Swaps in an antibody Fv against the methyltransferase TrmO

The target is tRNA (N6-threonylcarbamoyladenosine(37)-N6)-methyltransferase TrmO from Desulforhopalus sp. IMCC35007.

Target sequence (residues unprefixed): MERPQLDIIGVVHDDIKHRKDAPKNYSESRHTGVLEIYSQYTEGIRDIVAGQTIVVLFWFHKSARDVLTVYPRGDQSKGLRGVFSTRSPARPNPIAISELEVCSVEGNFLKVVGLDVLDGTPIVDIKKKID

Starting Fv (heavy chain H: and light chain L:, each numbered sequentially): VH: QVQLVQSGAEVKKPGASVKVSCKASGYNLTKYGISWVRQAPGQGLEWMGVIFLFSLTKYAQKLQGRVTMTTDTSTSTAYMELRSLRSDDTAVYYCARRDPNQLDVWGQGTTVTVSS VL: DIQMTQSPSSLSASVGDRVTITCRASEDIDNSLSWYQQKPGKAPKLLIYAADKLQTGVPSRFSGSGSGTDFTLTISSLQPEDFATYYCQQNFPKSTFGQGTKLEIK

All structures and binding effects described here are computational predictions, and none has been measured.

Trial 1. Variant H:p.Lys31His/H:p.Ile34Met/L:p.Lys94Tyr is predicted to behave as an improved binder. In CDR-H1, H:His31 packs against Asn108 as the lysine did, and position 34 makes no steady contact either way. In CDR-L3, L:Tyr94 gains a hydrogen bond to Lys17, plausibly suiting that cation better than another lysine. L:Phe92 reaches His61, while L:Pro93 leaves Val11 and His13. All three swaps enter the running best.

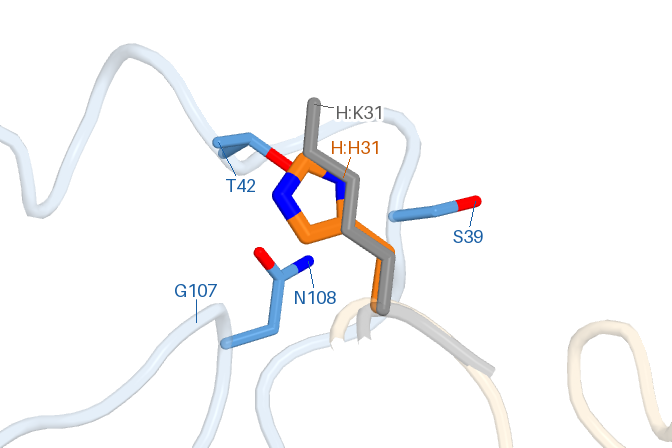
H:p.Lys31His near Gly107 and Asn108, with the old side chain gray, the new one orange and target residues blue. Each close-up shows one of several predicted models, with close polar atoms joined by dashes; the text counts only contacts that most of the models share.

Trial 2. With H:p.Thr30Asp/H:p.Tyr32Phe/H:p.Lys58Ala/H:p.Asn101Thr, the binder is expected to grip the target far worse. No reliable pose emerges, so explanations rest on the old contacts. Alanine cannot reproduce the salt bridge from H:Lys58 to Asp119 or its hydrogen bond to His13. Phenylalanine lacks the hydroxyl of H:Tyr32, which hydrogen-bonded to Ser39, and the bond from H:Asn101 to Tyr38 is also at risk. The swaps are discarded.

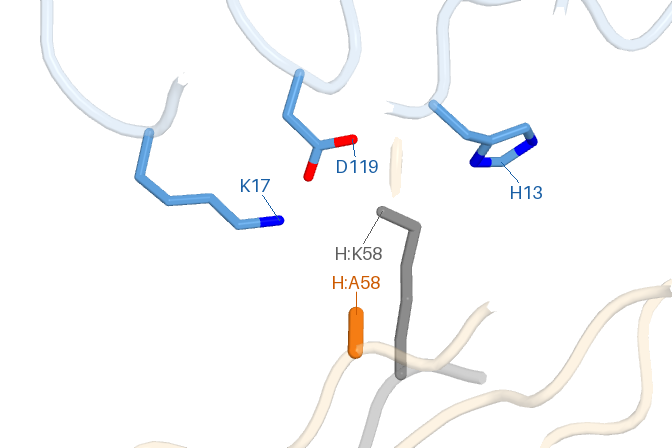
H:p.Lys58Ala with His13, Lys17 and Asp119.

Trial 3. The H:p.Phe52Ala/H:p.Phe54Ile/H:p.Leu56Phe/H:p.Lys58Leu variant's predicted engagement with the target fades sharply. Its placement is uncertain. In the running best, these CDR-H2 residues cover the target's strands: H:Phe52 lies on His13, Glu36 and Phe109, H:Phe54 on Val34, Glu106, Phe109 and Lys111, and H:Leu56 on His13 and Val34. Removing two rings and the charge facing Asp119 probably dismantles this patch. Nothing is retained.

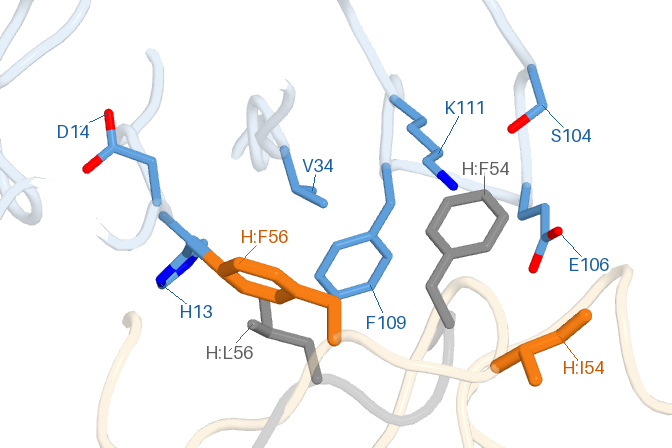
H:p.Leu56Phe and H:p.Phe54Ile with His13, Val34, Glu106 and Phe109.

Trial 4. Against the running best, the H:p.Phe52Met/H:p.Leu56Ile/H:p.Lys58Tyr/H:p.Arg98Asn variant loses heavily on computed affinity. It cannot be docked with confidence. Neutral replacements for H:Lys58 and H:Arg98 forfeit the salt bridges to Asp119 and Glu36, while methionine lacks the flat face that H:Phe52 presented to His13 and Phe109. Either change could matter, and the set is dropped.

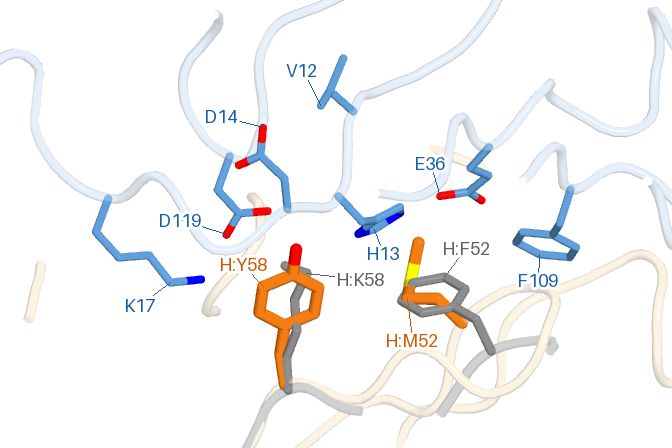
H:p.Lys58Tyr and H:p.Phe52Met, laid onto the earlier design's pose, with His13, Glu36, Phe109 and Asp119.

Trial 5. The H:p.His31Thr/H:p.Pro100His/L:p.Phe92Gln variant looks, in the model, like neither a better nor a worse binder than the running best. In CDR-H3, H:His100 keeps proline's contact with Tyr38 and adds packing and a hydrogen bond to Gln40. However, H:Thr31 and L:Gln92 only graze Asn108 and His61, where their predecessors packed. Gains and losses may cancel, and the running best stands.

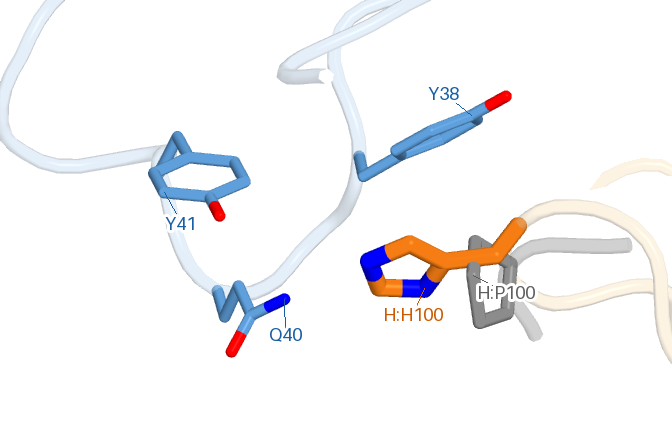
H:p.Pro100His with Tyr38, Gln40 and Tyr41.

Trial 6. The binder bearing H:p.Thr30Ser/H:p.Phe52Tyr/H:p.Phe54Trp is predicted to perform like the running best. Both new rings keep the partners of the phenylalanines, and H:Trp54 adds a hydrogen bond to Glu106. H:Ser30 remains peripheral, and L:Phe92 loses His61. The strand surface appears to accept larger aromatics without rewarding them, and the swaps are not adopted.

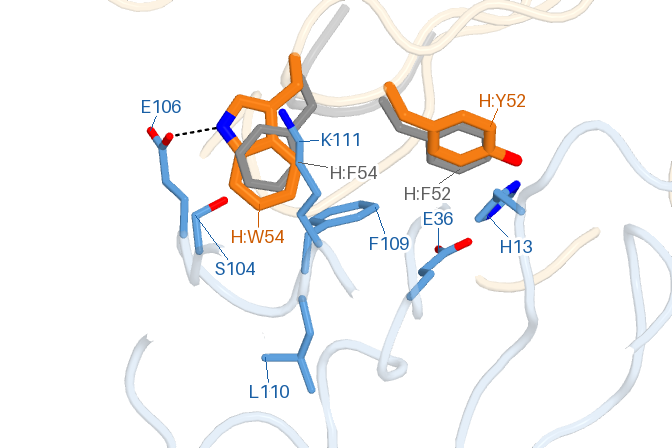
H:p.Phe54Trp and H:p.Phe52Tyr with His13, Glu36, Glu106 and Phe109.

Trial 7. Variant H:p.Tyr32Leu/L:p.Phe92Leu is predicted to behave as a compromised binder. No dependable pose is found. H:Tyr32 had packed against and hydrogen-bonded to Ser39, and L:Phe92 had rested on His61. Since the latter ring was removed without net cost in trial 5, the tyrosine is the likelier cause, as leucine offers no hydrogen-bonding side chain. Both swaps are discarded.

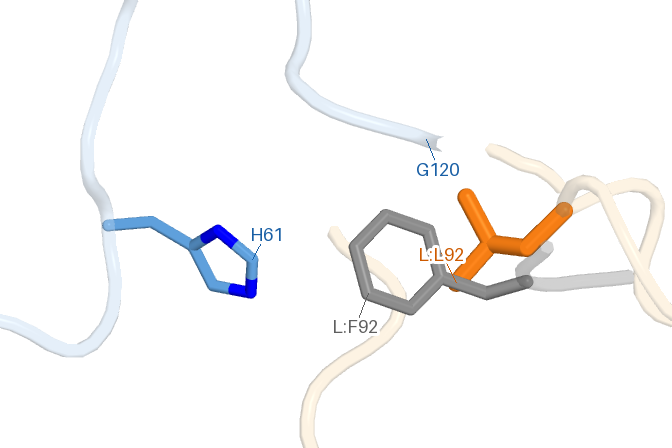
L:p.Phe92Leu with His61 and Gly120.

Trial 8. With H:p.Leu53Trp/L:p.Pro93Leu/L:p.Tyr94Ser, the binder is modelled to grip the target much worse. Its position is unresolved. Tryptophan may be too bulky where H:Leu53 met Glu106 and Phe109, and serine is probably too short to reach Lys17 as L:Tyr94 did. L:Pro93 had only brushed Asp119 and Gly120. The swaps cannot be judged separately here, and the running best is unchanged.

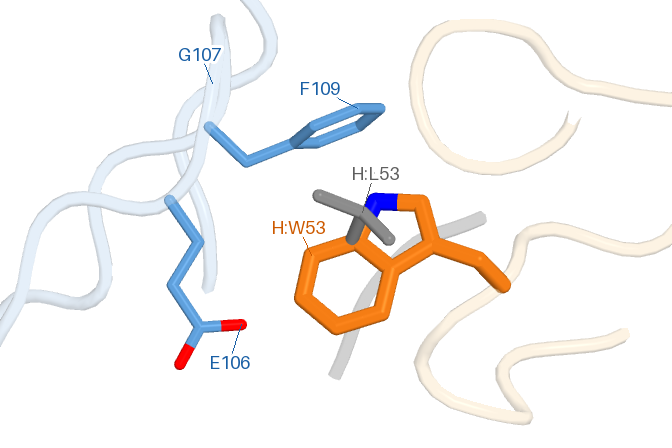
H:p.Leu53Trp with Glu106, Gly107 and Phe109.

Trial 9. The H:p.Leu56Met/H:p.Asp99Gly/H:p.Asn101Asp/L:p.Tyr94Arg variant's computed engagement with the target falls steeply. Without a trustworthy pose, the causes remain conjectural. Arginine brings positive charge where L:Tyr94 bonded to Lys17, and methionine alters the packing of H:Leu56 on His13 and Val34. In CDR-H3, glycine may loosen the loop, and aspartate charges a position that bonded to Tyr38. None is kept.

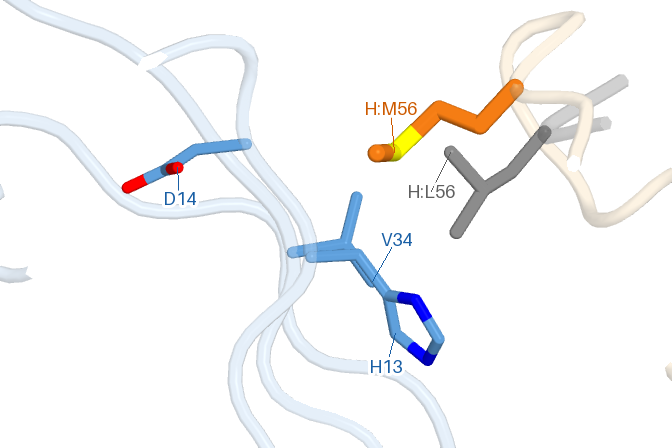
H:p.Leu56Met with His13, Asp14 and Val34.

Trial 10. Against the running best, the H:p.Leu53Pro/L:p.Pro93Leu variant wins on predicted affinity by a wide margin. L:Leu93 packs against Val11, Asp119 and Gly120, apparently filling space that proline left open. H:Pro53 retains Glu106 and Phe109 and may stiffen CDR-H2. Nearby, H:Phe54 gains Ser104, and H:Thr30 gains Glu106 and a backbone hydrogen bond with Asn108. These gains accompany the loss of three polar links, from H:Lys58 to His13, H:Asn101 to Tyr38 and L:Glu27 to Lys62. L:Leu93 was also present in trial 8, so its companions probably caused that decline. Both swaps join the running best.

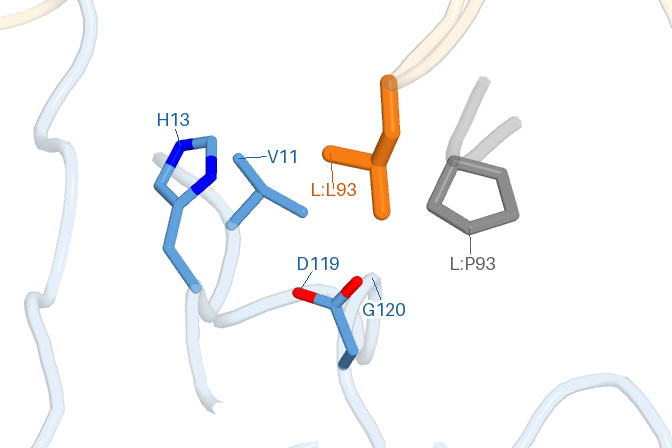
L:p.Pro93Leu with Val11, His13, Asp119 and Gly120.

Trial 11. The H:p.Leu56Gln/L:p.Phe92Asn/L:p.Leu93Gly variant is modelled as a worse binder than the running best. H:Gln56 still lies on His13 and Val34, but L:Asn92 and L:Gly93 surrender nearly all the CDR-L3 packing around Val11 and Gly120. The backbone bond from H:Thr30 to Asn108 also disappears. Hydrogen bonds from H:Lys58 to His13 and L:Tyr94 to Lys17 form, yet seem unable to replace the lost nonpolar cover. The set is rejected.

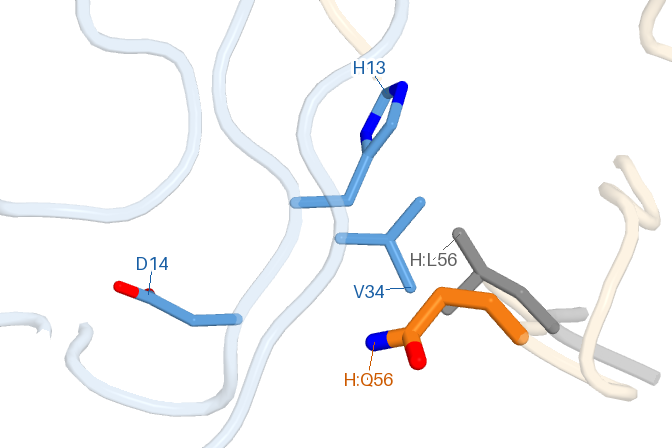
H:p.Leu56Gln with His13, Asp14 and Val34.

Trial 12. The binder bearing H:p.His31Lys/H:p.Asp99Phe/L:p.Leu93Pro is expected to underperform the running best substantially. H:Lys31 forms a salt bridge with Glu106 but loses Asn108, and H:Phe99 trades a hydrogen bond to Ser39 for packing. L:Pro93 keeps only Gly120 of leucine's three partners, and H:Thr30 loses Glu106 and Asn108. As in trial 11, the decline accompanies removal of L:Leu93, which suggests, without proving, that its packing matters. No swap is carried forward.

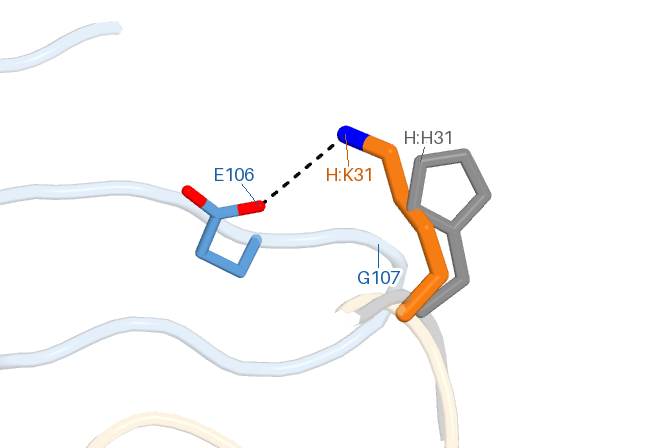
H:p.His31Lys with Glu106 and Gly107, the old binder laid onto the new pose.

Trial 13. Variant H:p.Thr30Ser/H:p.Gly33Pro/H:p.Ser55Gly/H:p.Asp99Leu is predicted to behave as an improved binder. H:Pro33 packs against Phe109, which glycine hardly reached. H:Ser30 hydrogen-bonds to Glu106 in place of threonine's backbone bond with Asn108. H:His31 shifts from Asn108 to Glu106 and bonds to the Gly107 backbone, while H:Phe54 gains Leu110. Neither H:Gly55 nor H:Leu99 makes steady contact, so the position 99 bond to Ser39 appears dispensable. Serine brought no net gain in trial 6, so any benefit may depend on the neighbouring prolines. All four swaps enter the running best.

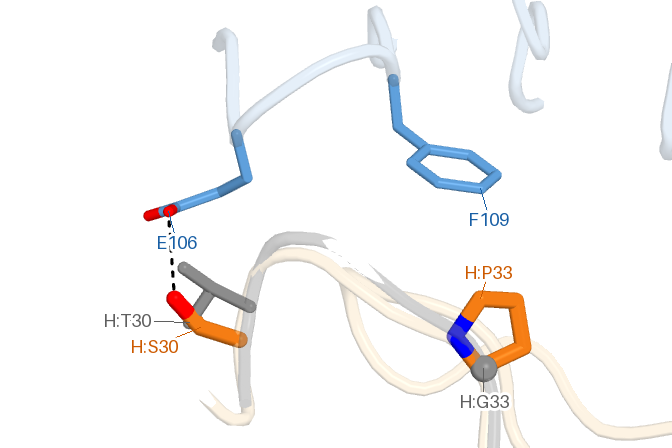
H:p.Thr30Ser and H:p.Gly33Pro with Glu106 and Phe109, the old binder laid onto the new pose.

Trial 14. With H:p.Leu56Pro/H:p.Pro100Met, the binder is predicted to grip the target far worse. No convincing pose results. H:Leu56 had covered His13, Asp14 and Val34, and proline would shorten that reach and constrain the backbone. Methionine replaces the ring that H:Pro100 rested on Tyr38. Histidine was tolerated there in trial 5, which points tentatively to position 56. Both swaps are discarded.

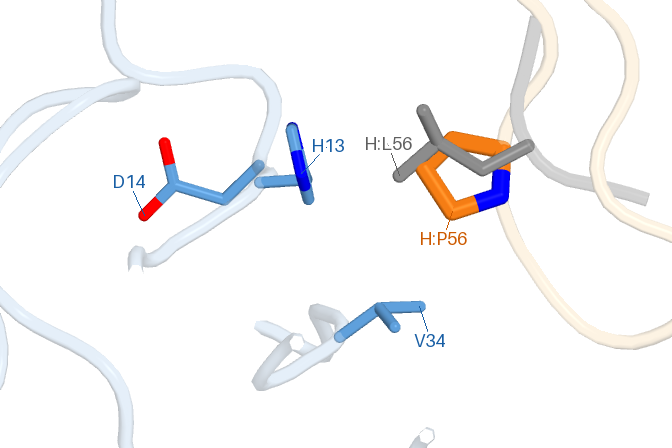
H:p.Leu56Pro, laid onto the earlier design's pose, with His13, Asp14 and Val34.

The best design overall is that of trial 13, which has a confidently modelled interface and is predicted to bind far better than the starting Fv.

Final Fv: VH: QVQLVQSGAEVKKPGASVKVSCKASGYNLSHYPMSWVRQAPGQGLEWMGVIFPFGLTKYAQKLQGRVTMTTDTSTSTAYMELRSLRSDDTAVYYCARRLPNQLDVWGQGTTVTVSS VL: DIQMTQSPSSLSASVGDRVTITCRASEDIDNSLSWYQQKPGKAPKLLIYAADKLQTGVPSRFSGSGSGTDFTLTISSLQPEDFATYYCQQNFLYSTFGQGTKLEIK

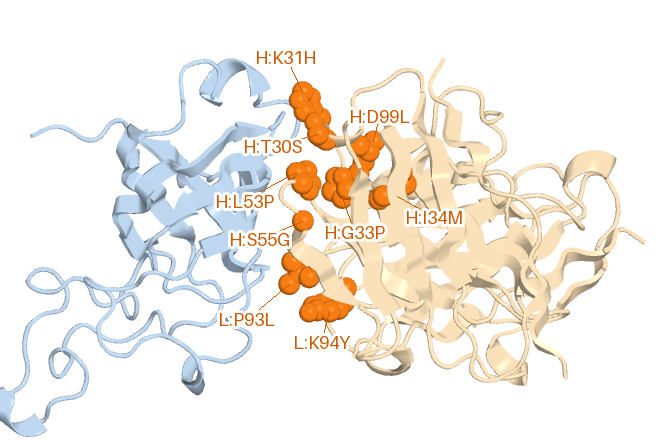
The final complex, with the target pale blue, the binder pale orange and side chains that differ from the start shown as orange spheres.

The predictions favor aromatic and nonpolar cover on the target's strands. H:Phe52 and H:Phe54 span His13, Val34 and Ser104 to Lys111, with tyrosine and tryptophan tolerated, respectively. Compact prolines at H:33 and H:53 meet Phe109, and H:Leu56 covers His13 and Val34. L:Phe92 and L:Leu93 supply nonpolar bulk over Val11, Asp119 and Gly120, and H:Pro100 rests on Tyr38. Around this packing, the models favor cations at H:58 and H:98 for Asp119 and Glu36, small polar groups or rings at H:30 and H:31 for Glu106 and Gly107, and a neutral hydrogen-bonding L:Tyr94 for Lys17.

Changes to avoid, on these predictions, include removing the CDR-H2 rings, neutralizing either cation, replacing H:Tyr32 or H:Leu56, placing a bulky ring at H:53, shrinking L:Leu93 and directing positive charge toward Lys17. Each was tried only alongside other swaps, so these cautions are inferences. An added hydrogen bond or salt bridge does not by itself ensure better predicted binding.